# Supplementary note: sequential replacements in a minibinder against an HTH cro/C1-type domain-containing protein

The target was an HTH cro/C1-type domain-containing protein from Lachnospiraceae.

Target sequence: MRADCVNIGETIRELRIARNISREQMSEMTGISRSHLEKIESGVRRPGIDAYYKIMDVLGVEMVLKNEGKSVQERCAARAQEIFMNSTDRQAAFMIHVLESMAERIDTLT

Starting binder sequence, the first baseline: SISEESIEAFSGDSLKRIWRKIEKKKNEIIDEAFEEYKKESKGMSSEEKAELLADVAIDAMQETLAYADEELEEEAQ

This is the structural model for those sequences.
Amino acid sequence: MRADCVNIGETIRELRIARNISREQMSEMTGISRSHLEKIESGVRRPGIDAYYKIMDVLGVEMVLKNEGKSVQERCAARAQEIFMNSTDRQAAFMIHVLESMAERIDTLT
Amino acid sequence: SISEESIEAFSGDSLKRIWRKIEKKKNEIIDEAFEEYKKESKGMSSEEKAELLADVAIDAMQETLAYADEELEEEAQ
Repeated sequence: MRADCVNIGETIRELRIARNISREQMSEMTGISRSHLEKIESGVRRPGIDAYYKIMDVLGVEMVLKNEGKSVQERCAARAQEIFMNSTDRQAAFMIHVLESMAERIDTLT
Repeated sequence: SISEESIEAFSGDSLKRIWRKIEKKKNEIIDEAFEEYKKESKGMSSEEKAELLADVAIDAMQETLAYADEELEEEAQ
């Protein structure tokens, strides 16, 4: 049925996001254009079998390499950097204000 | 001039009101985040606790930002 085709694209999108892979990164790794990936993820276009295997390969391989050998601090720093770099200057400054407020209180709560 | 100073003072008062509202909400969100951390972290290893705290902190930052954006948009109307 048509709903099953939409769910495949949504599942790919959810897995990609869960593994912290941008659509641009996935495009570079799979060789599939960014616009084609957008259509696949939105359900406008169904992936062919070759595209499907390339996408699944990247989602598995990228997750393992991203976490291998990194400390908790390194992983947290990378997450924070991505968030701030995808924000405006004002948004990043505001989020730092929130983070500093939490950090002050964490020391008193432990 | 006097009129320019009056306009800046009026704008400053409005920004102070909005800022106080946002700061109050921020502290409420942080309180809730720390309570969630305390409940969910029981029995976890040190590394698991650090990962949970990072998740909770990021959620709090983003939730507070979303509130601030909505509050500023409402006041512009």

All structures and outcomes below are computed predictions from a structure prediction model, and none has been checked by experiment.

## I30G, A54V and A57V

This variant carried I to G at position 30, A to V at position 54 and A to V at position 57; the best guess was that the set weakened binding by a large margin, so the baseline stayed as it was. In the baseline, binder I30 on helix 2 rested against target M102 and R105, and A57 on helix 3 packed against M102. A54, also on helix 3, only grazed C76 and R79. The variant was not placed reliably on the target, so no new contacts could be read. G has no side chain to fill the space left by I, which may have contributed, but the three replacements were not separated.

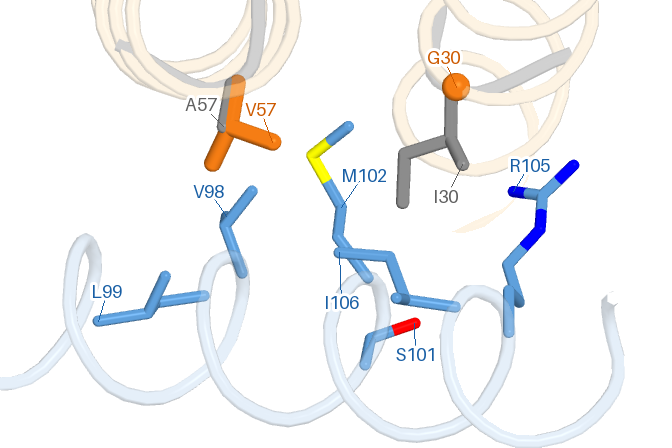
Close-up of I30G and A57V near target residues V98, L99, S101, M102, R105 and I106, with the old side chains in gray, the new ones in orange and the target in blue. In every panel, a dashed line is a polar contact in that particular model; the text counts only contacts that most of the models share.

## A50R, I58V and D69N

With A to R at position 50, I to V at position 58 and D to N at position 69, all on helix 3, the variant's engagement with the target was predicted to fade, and the baseline was kept. I58 had packed on target R79 and I83. A50 lay at the margin of V72, and D69 at the margin of Q91. The model gave no dependable placement for the replacements. V is smaller than I and probably covered less of the R79 and I83 surface, though R50 and N69 may have mattered as much.

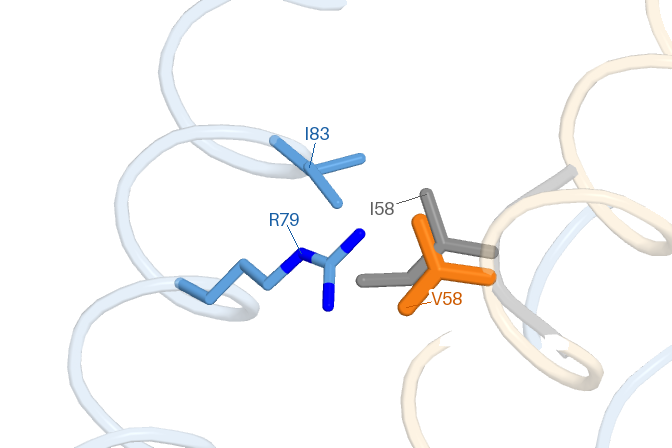
Close-up of I58V with target residues R79 and I83.

## I30D and T64A

Scoring I to D at position 30 together with T to A at position 64 suggested much poorer binding to the target, and the baseline was not replaced. I30 had supplied a hydrophobic contact to target M102 and R105, while T64 on helix 3 packed against F94 and V98. Neither new side chain could be assigned a trustworthy position. A plausible reason is that D placed a charge where I had offered a greasy surface to M102. The loss of T64 was not tested apart from it.

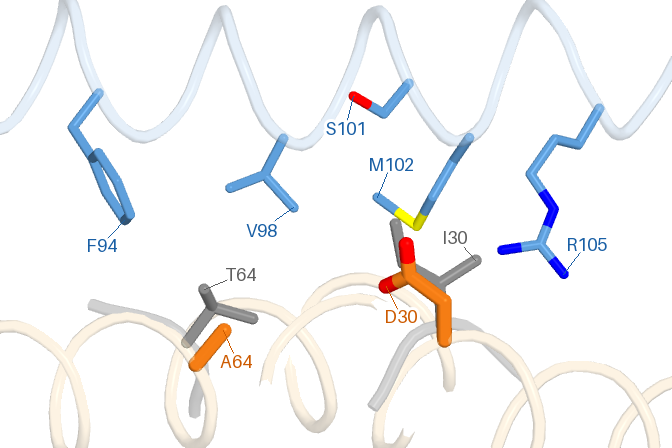
Close-up of I30D and T64A, with the variant laid onto the earlier design's pose, near target residues F94, V98, S101, M102 and R105.

## A50L and L65M

The variant with A to L at position 50 and L to M at position 65 was expected to bind the target less tightly than the baseline, which therefore carried on. L65, on helix 3, had packed on target Q91, F94 and M95; A50 made only a marginal approach to V72. The modelled complex was too uncertain to show what replaced these contacts. Both new residues are hydrophobic, and the old contacts do not by themselves explain the result.

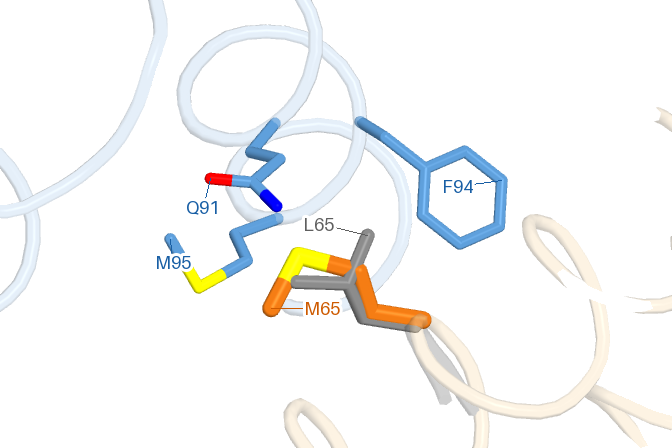
Close-up of L65M with target residues Q91, F94 and M95.

## E23V and E32A

The best estimate for E to V at position 23 with E to A at position 32, both on helix 2, was weakened binding, and neither replacement was carried forward. E23 had formed an H-bond to target H97 and packed against it. E32 had no steady contact with the target. The variant's pose was not reliable, but V cannot form a side-chain H-bond, so the loss of that link to H97 is a likely contributor. The E32 replacement was not examined alone.

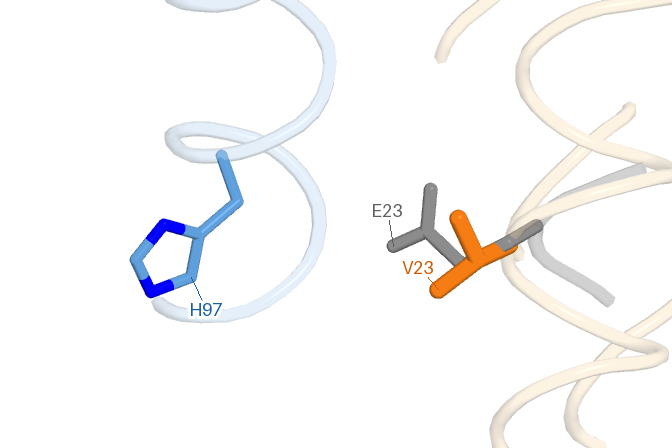
Close-up of E23V with target residue H97.

## E23Q, L53E and D69E

For the variant with E to Q at position 23, L to E at position 53 and D to E at position 69, engagement with the target was predicted to fade markedly, leaving the baseline in place. E23 had paired with target H97 through an H-bond, L53 on helix 3 had packed on I106, and D69 had come only loosely near Q91. No new arrangement was predicted with confidence. E53 would have set a charge against hydrophobic I106, which may have been costly. Q23 also removed a charge beside H97, so the blame could not be assigned to one position.

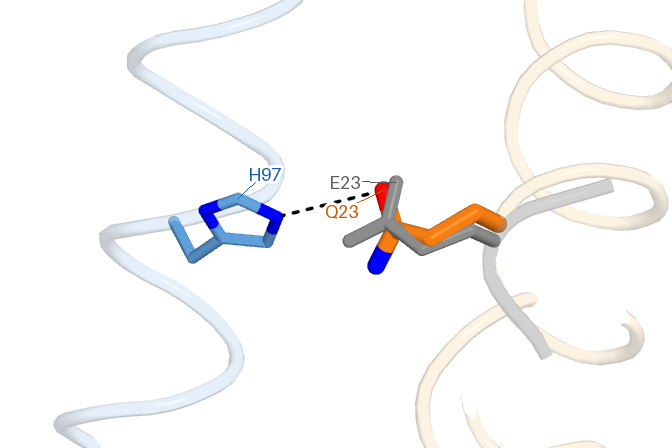
Close-up of E23Q with target residue H97.

## I22V, I30W and E51Q

Scoring I to V at position 22, I to W at position 30 and E to Q at position 51 suggested far poorer binding to the target, and the baseline remained. I22 on helix 2 had packed on target F94, and I30 on M102 and R105. On helix 3, E51 had packed on V72 and formed a salt bridge with R75. The variant's contacts could not be resolved. Q is uncharged and could not keep that salt bridge, one probable loss among three simultaneous changes.

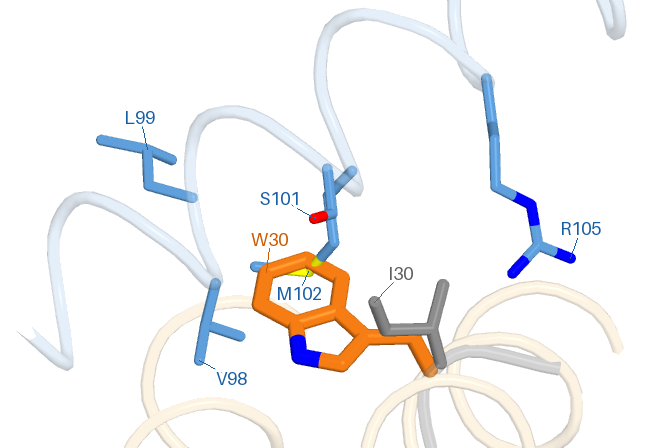
Close-up of I30W, with the variant laid onto the earlier design's pose, near target residues V98, L99, S101, M102 and R105.

## K26R and D31K

The variant with K to R at position 26 and D to K at position 31, both on helix 2, was predicted to bind the target less tightly than the baseline, which was retained. K26 had H-bonded to target H97 and S101 while packing on V98 and S101; D31 had formed a salt bridge with R105. The new pose was not dependable. K31 would have faced R105 with a like charge, a likely source of repulsion, although R26 was changed at the same time.

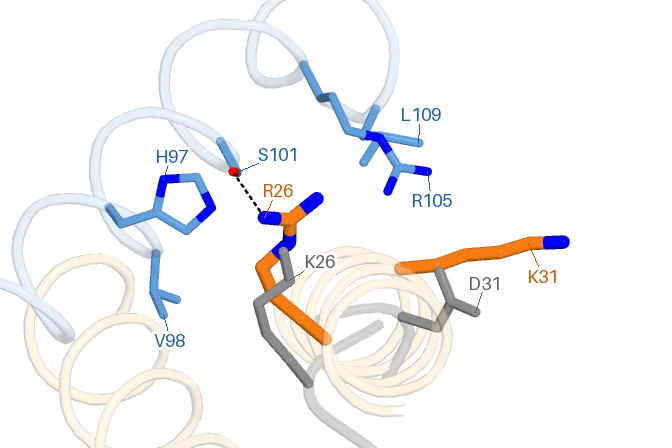
Close-up of K26R and D31K with target residues H97, V98, S101, R105 and L109.

## F34V, E51D and L53V

The best guess for F to V at position 34, E to D at position 51 and L to V at position 53 was a large weakening of binding, and the baseline was unchanged. F34 on helix 2 had covered target M102, R105, I106 and L109. E51 had packed on V72 and bridged to R75, and L53 had packed on I106. The prediction did not settle on a usable interface. All three new side chains are smaller than the old ones, so reduced reach is a reasonable explanation, without singling out any position.

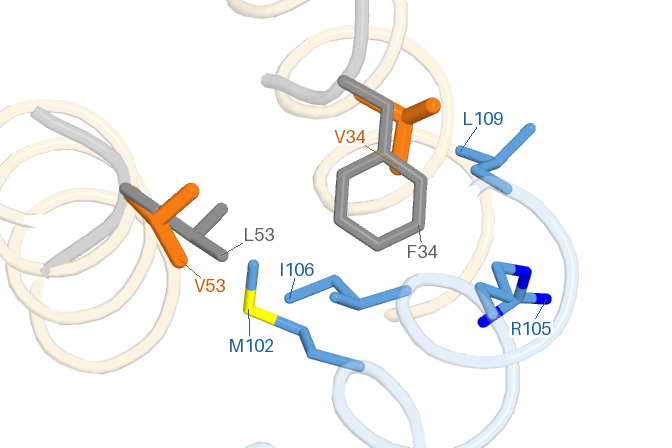
Close-up of F34V and L53V with target residues M102, R105, I106 and L109.

## K26H and T64L

With K to H at position 26 and T to L at position 64, the variant's engagement with the target was predicted to fade strongly, and the baseline was kept. K26 had held H-bonds to target H97 and S101 alongside its packing on V98 and S101; T64 had packed on F94 and V98. Nothing firm could be said about the new contacts. H is shorter than K and may not have served both H-bonds, while L64 brought extra bulk and no hydroxyl. Which replacement mattered more is unknown.

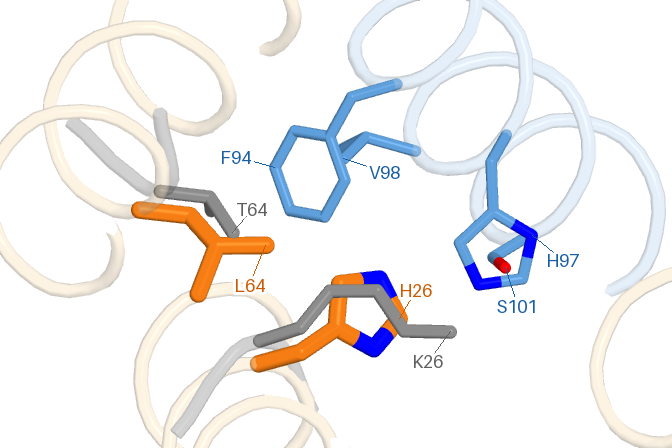
Close-up of K26H and T64L, with the variant laid onto the earlier design's pose, near target residues F94, H97, V98 and S101.

## F34Y, E51H and L65F

Scoring F to Y at position 34, E to H at position 51 and L to F at position 65 suggested much poorer binding to the target, so none entered the baseline. F34 had packed on target M102, R105, I106 and L109; E51 had bridged to R75 and packed on V72; L65 had packed on Q91, F94 and M95. The variant lacked a credible bound pose. H51 would have lost the negative charge that paired with R75, a probable factor, though the two aromatic replacements could also have contributed.

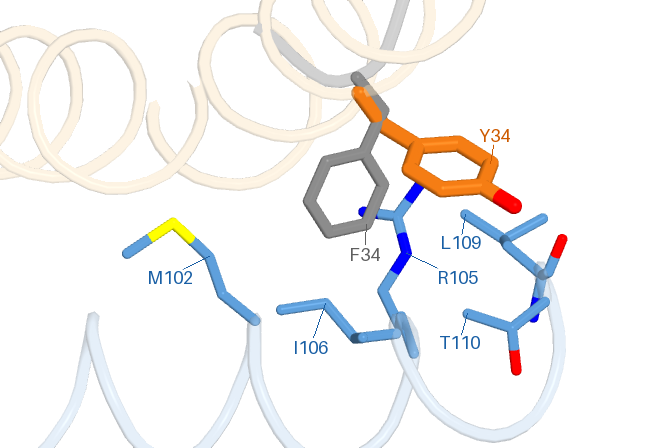
Close-up of F34Y, with the variant laid onto the earlier design's pose, near target residues M102, R105, I106, L109 and T110.

## E4D and K38R

The variant with E to D at position 4 and K to R at position 38 was predicted to bind the target more tightly than the baseline, and it became the new baseline. K38, on helix 2, had only skimmed target L109. R38 packed on L109 and also gained an H-bond to T108. Position 4, in a loop, touched nothing on the target before or after, and W19 no longer packed on H97. The larger, H-bond-rich side chain of R probably accounts for the new contacts at position 38, although D4 was not tested separately.

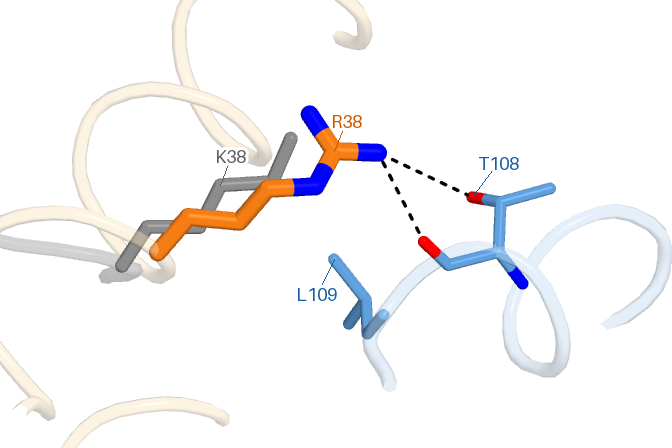
Close-up of K38R with target residues T108 and L109.

## D55L and A57S

For D to L at position 55 and A to S at position 57, both on helix 3, the best estimate was weaker binding, and the baseline with D4 and R38 was retained. D55 had formed a salt bridge with target R79, and A57 had packed on M102. The variant was not positioned with confidence. L cannot pair with the positive charge of R79, which likely hurt, but the polar S57 beside M102 may have added to the loss.

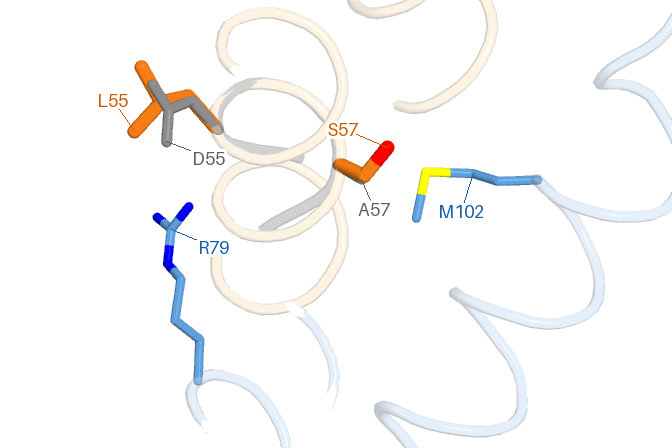
Close-up of D55L and A57S, with the variant laid onto the earlier design's pose, near target residues R79 and M102.

## D31N and I58F

With D to N at position 31 and I to F at position 58, the variant's engagement with the target was predicted to intensify, and both replacements joined the baseline. On helix 2, the salt bridge from D31 to target R105 became an H-bond from N31. On helix 3, I58 had packed on R79 and I83, whereas F58 reached C76, R79, A80 and I83. Nearby, I30 gained packing on L109 and lost it on S101; F34 gained I106 and T110 but lost R105; Y37 lost L109. The larger F58 plausibly explained the broader contact, but the pair was not separated.

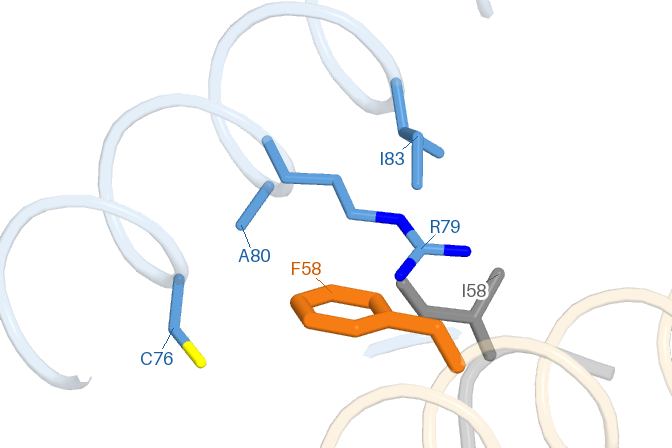
Close-up of I58F with target residues C76, R79, A80 and I83.

## F34L, A54W and M61I

Scoring F to L at position 34, A to W at position 54 and M to I at position 61 suggested far poorer binding to the target, and the baseline stood. F34 now packed on target M102, I106, L109 and T110, and M61 on helix 3 packed on I83, F84, M95, V98 and L99. A54 was only marginally in contact with C76 and R79. The variant yielded no trustworthy interface. W54 was much bulkier than A and may have crowded the helix packing, yet the losses at positions 34 and 61 could not be excluded.

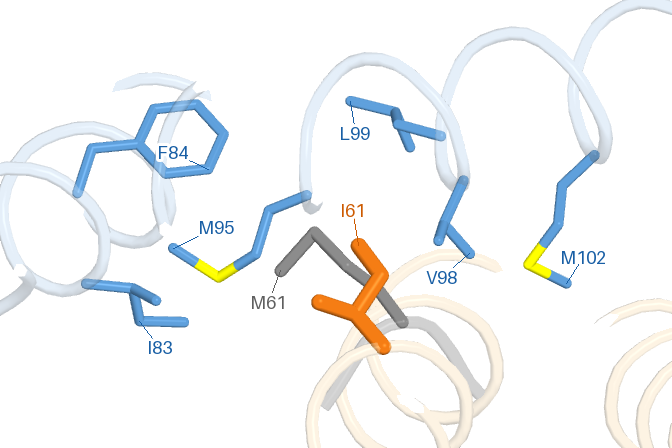
Close-up of M61I with target residues I83, F84, M95, V98, L99 and M102.

## I30M, F34V and A57T

The variant with I to M at position 30, F to V at position 34 and A to T at position 57 was predicted to bind the target much less tightly than the baseline, which was not altered. I30 had packed on target M102 and L109, F34 on M102, I106, L109 and T110, and A57 on M102. The new contacts remained undefined. V34 offered less surface than F, a likely weakness, but all three positions met M102 and were changed together.

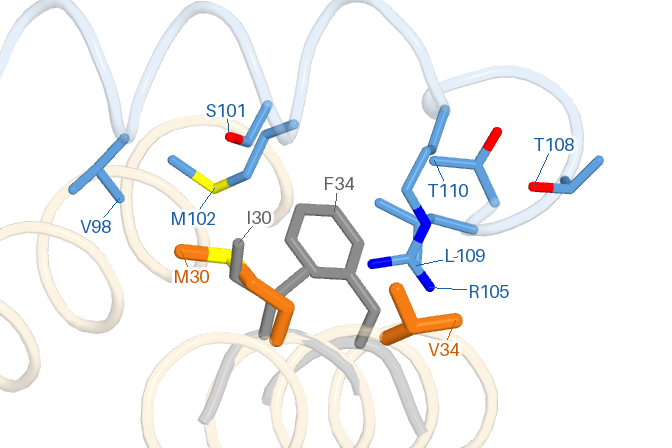
Close-up of I30M and F34V, with the variant laid onto the earlier design's pose, near target residues V98, S101, M102, R105, T108, L109 and T110.

## A9K, T64S and L72E

The best guess for A to K at position 9, T to S at position 64 and L to E at position 72 was strengthened binding, and all three replacements were adopted into the baseline. S64 packed on target F94 and V98, just as T64 had. Position 9 on helix 1 and position 72 on helix 3 had no steady target contact before or after, and K26 lost its packing on S101. The contacts therefore do not explain the gain, and it cannot be credited to any one replacement.

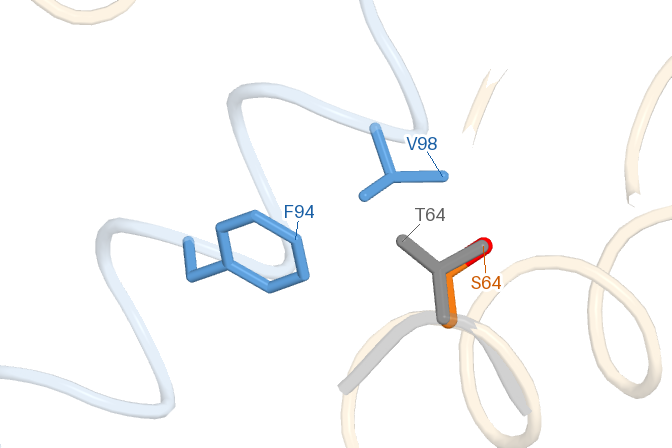
Close-up of T64S with target residues F94 and V98.

## N31D and F58I

With N to D at position 31 and F to I at position 58, which restored the starting residues at both positions, the variant's engagement with the target was predicted to fade greatly, and the baseline kept N31 and F58. D31 regained its salt bridge with target R105, but I58 packed only on R79 and I83, without C76 and A80. F34 regained R105 and lost I106 and T110; I30 lost L109; Y37 and L53 gained L109. The smaller I58 probably contributed through its narrower contact, and the recovered salt bridge did not offset the overall loss.

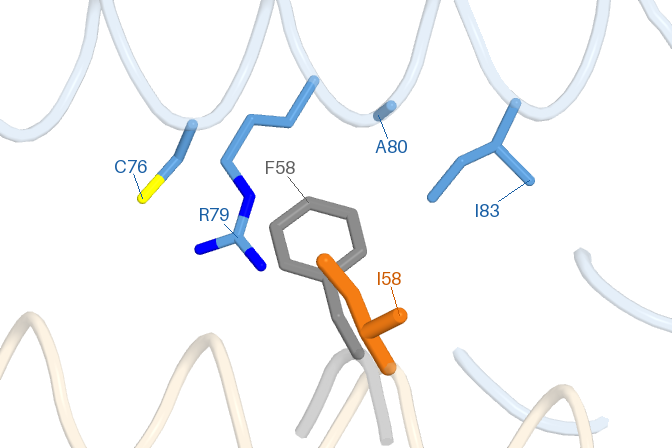
Close-up of F58I with target residues C76, R79, A80 and I83.

## The final design

The best design overall was the baseline carrying D4, K9, N31, R38, F58, S64 and E72, predicted to bind far better than the starting design.

Final binder sequence: SISDESIEKFSGDSLKRIWRKIEKKKNEIINEAFEEYRKESKGMSSEEKAELLADVAFDAMQESLAYADEEEEEEAQ

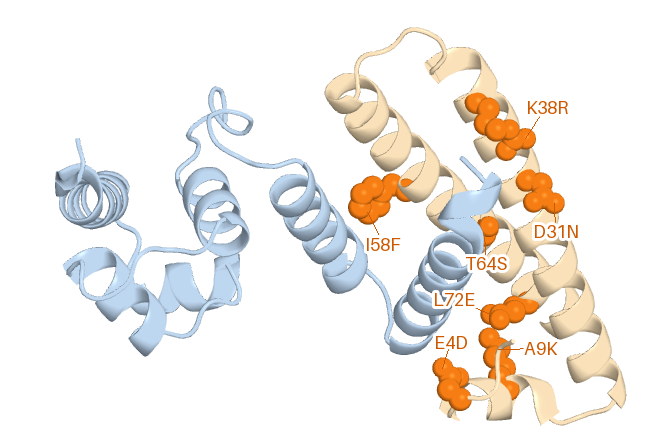
The whole final complex, with the target in pale blue, the binder in pale orange and the side chains that differ from the start shown as orange spheres.

## What this target wants from a binder

The predictions favored two binder helices, 2 and 3, that combined hydrophobic packing with well-placed polar contacts. On helix 2, I30 and F34 met target M102 and L109, with F34 also covering I106 and T110. Every variant that changed either residue scored far worse, including F34 to L, V or Y, but always alongside other replacements. Keeping I30 and an unmodified aromatic F34 was thus the safer choice.

On helix 3, position 58 appeared to suit a large aromatic side chain against C76, R79, A80 and I83. F58 was part of a gain, and its reversal to I was part of a large loss, though position 31 changed both times. M61 and L65 supplied further hydrophobic packing around M95. Position 57 seemed to need a small, nonpolar A beside M102, since variants with V, S or T there all scored worse. At position 64, S was tolerated against F94 and V98, while A and L appeared only in much poorer variants.

Charge was favored where it had a partner: E51 with R75, and D55 with R79. K26 and E23 were best left to H-bond with H97, and K26 also with S101. Facing R105, N31 belonged to the better pair, while K31 appeared in a worse variant. R38 was favored near the target's C-terminal end, where its side chain H-bonded to the backbone of L109 in the final model.

The predictions advised against placing charge on the hydrophobic positions 30 and 53, shortening E51, or removing the charge of D55. Most of these lessons came from combined replacements, so they are best read as expectations to be tested one position at a time.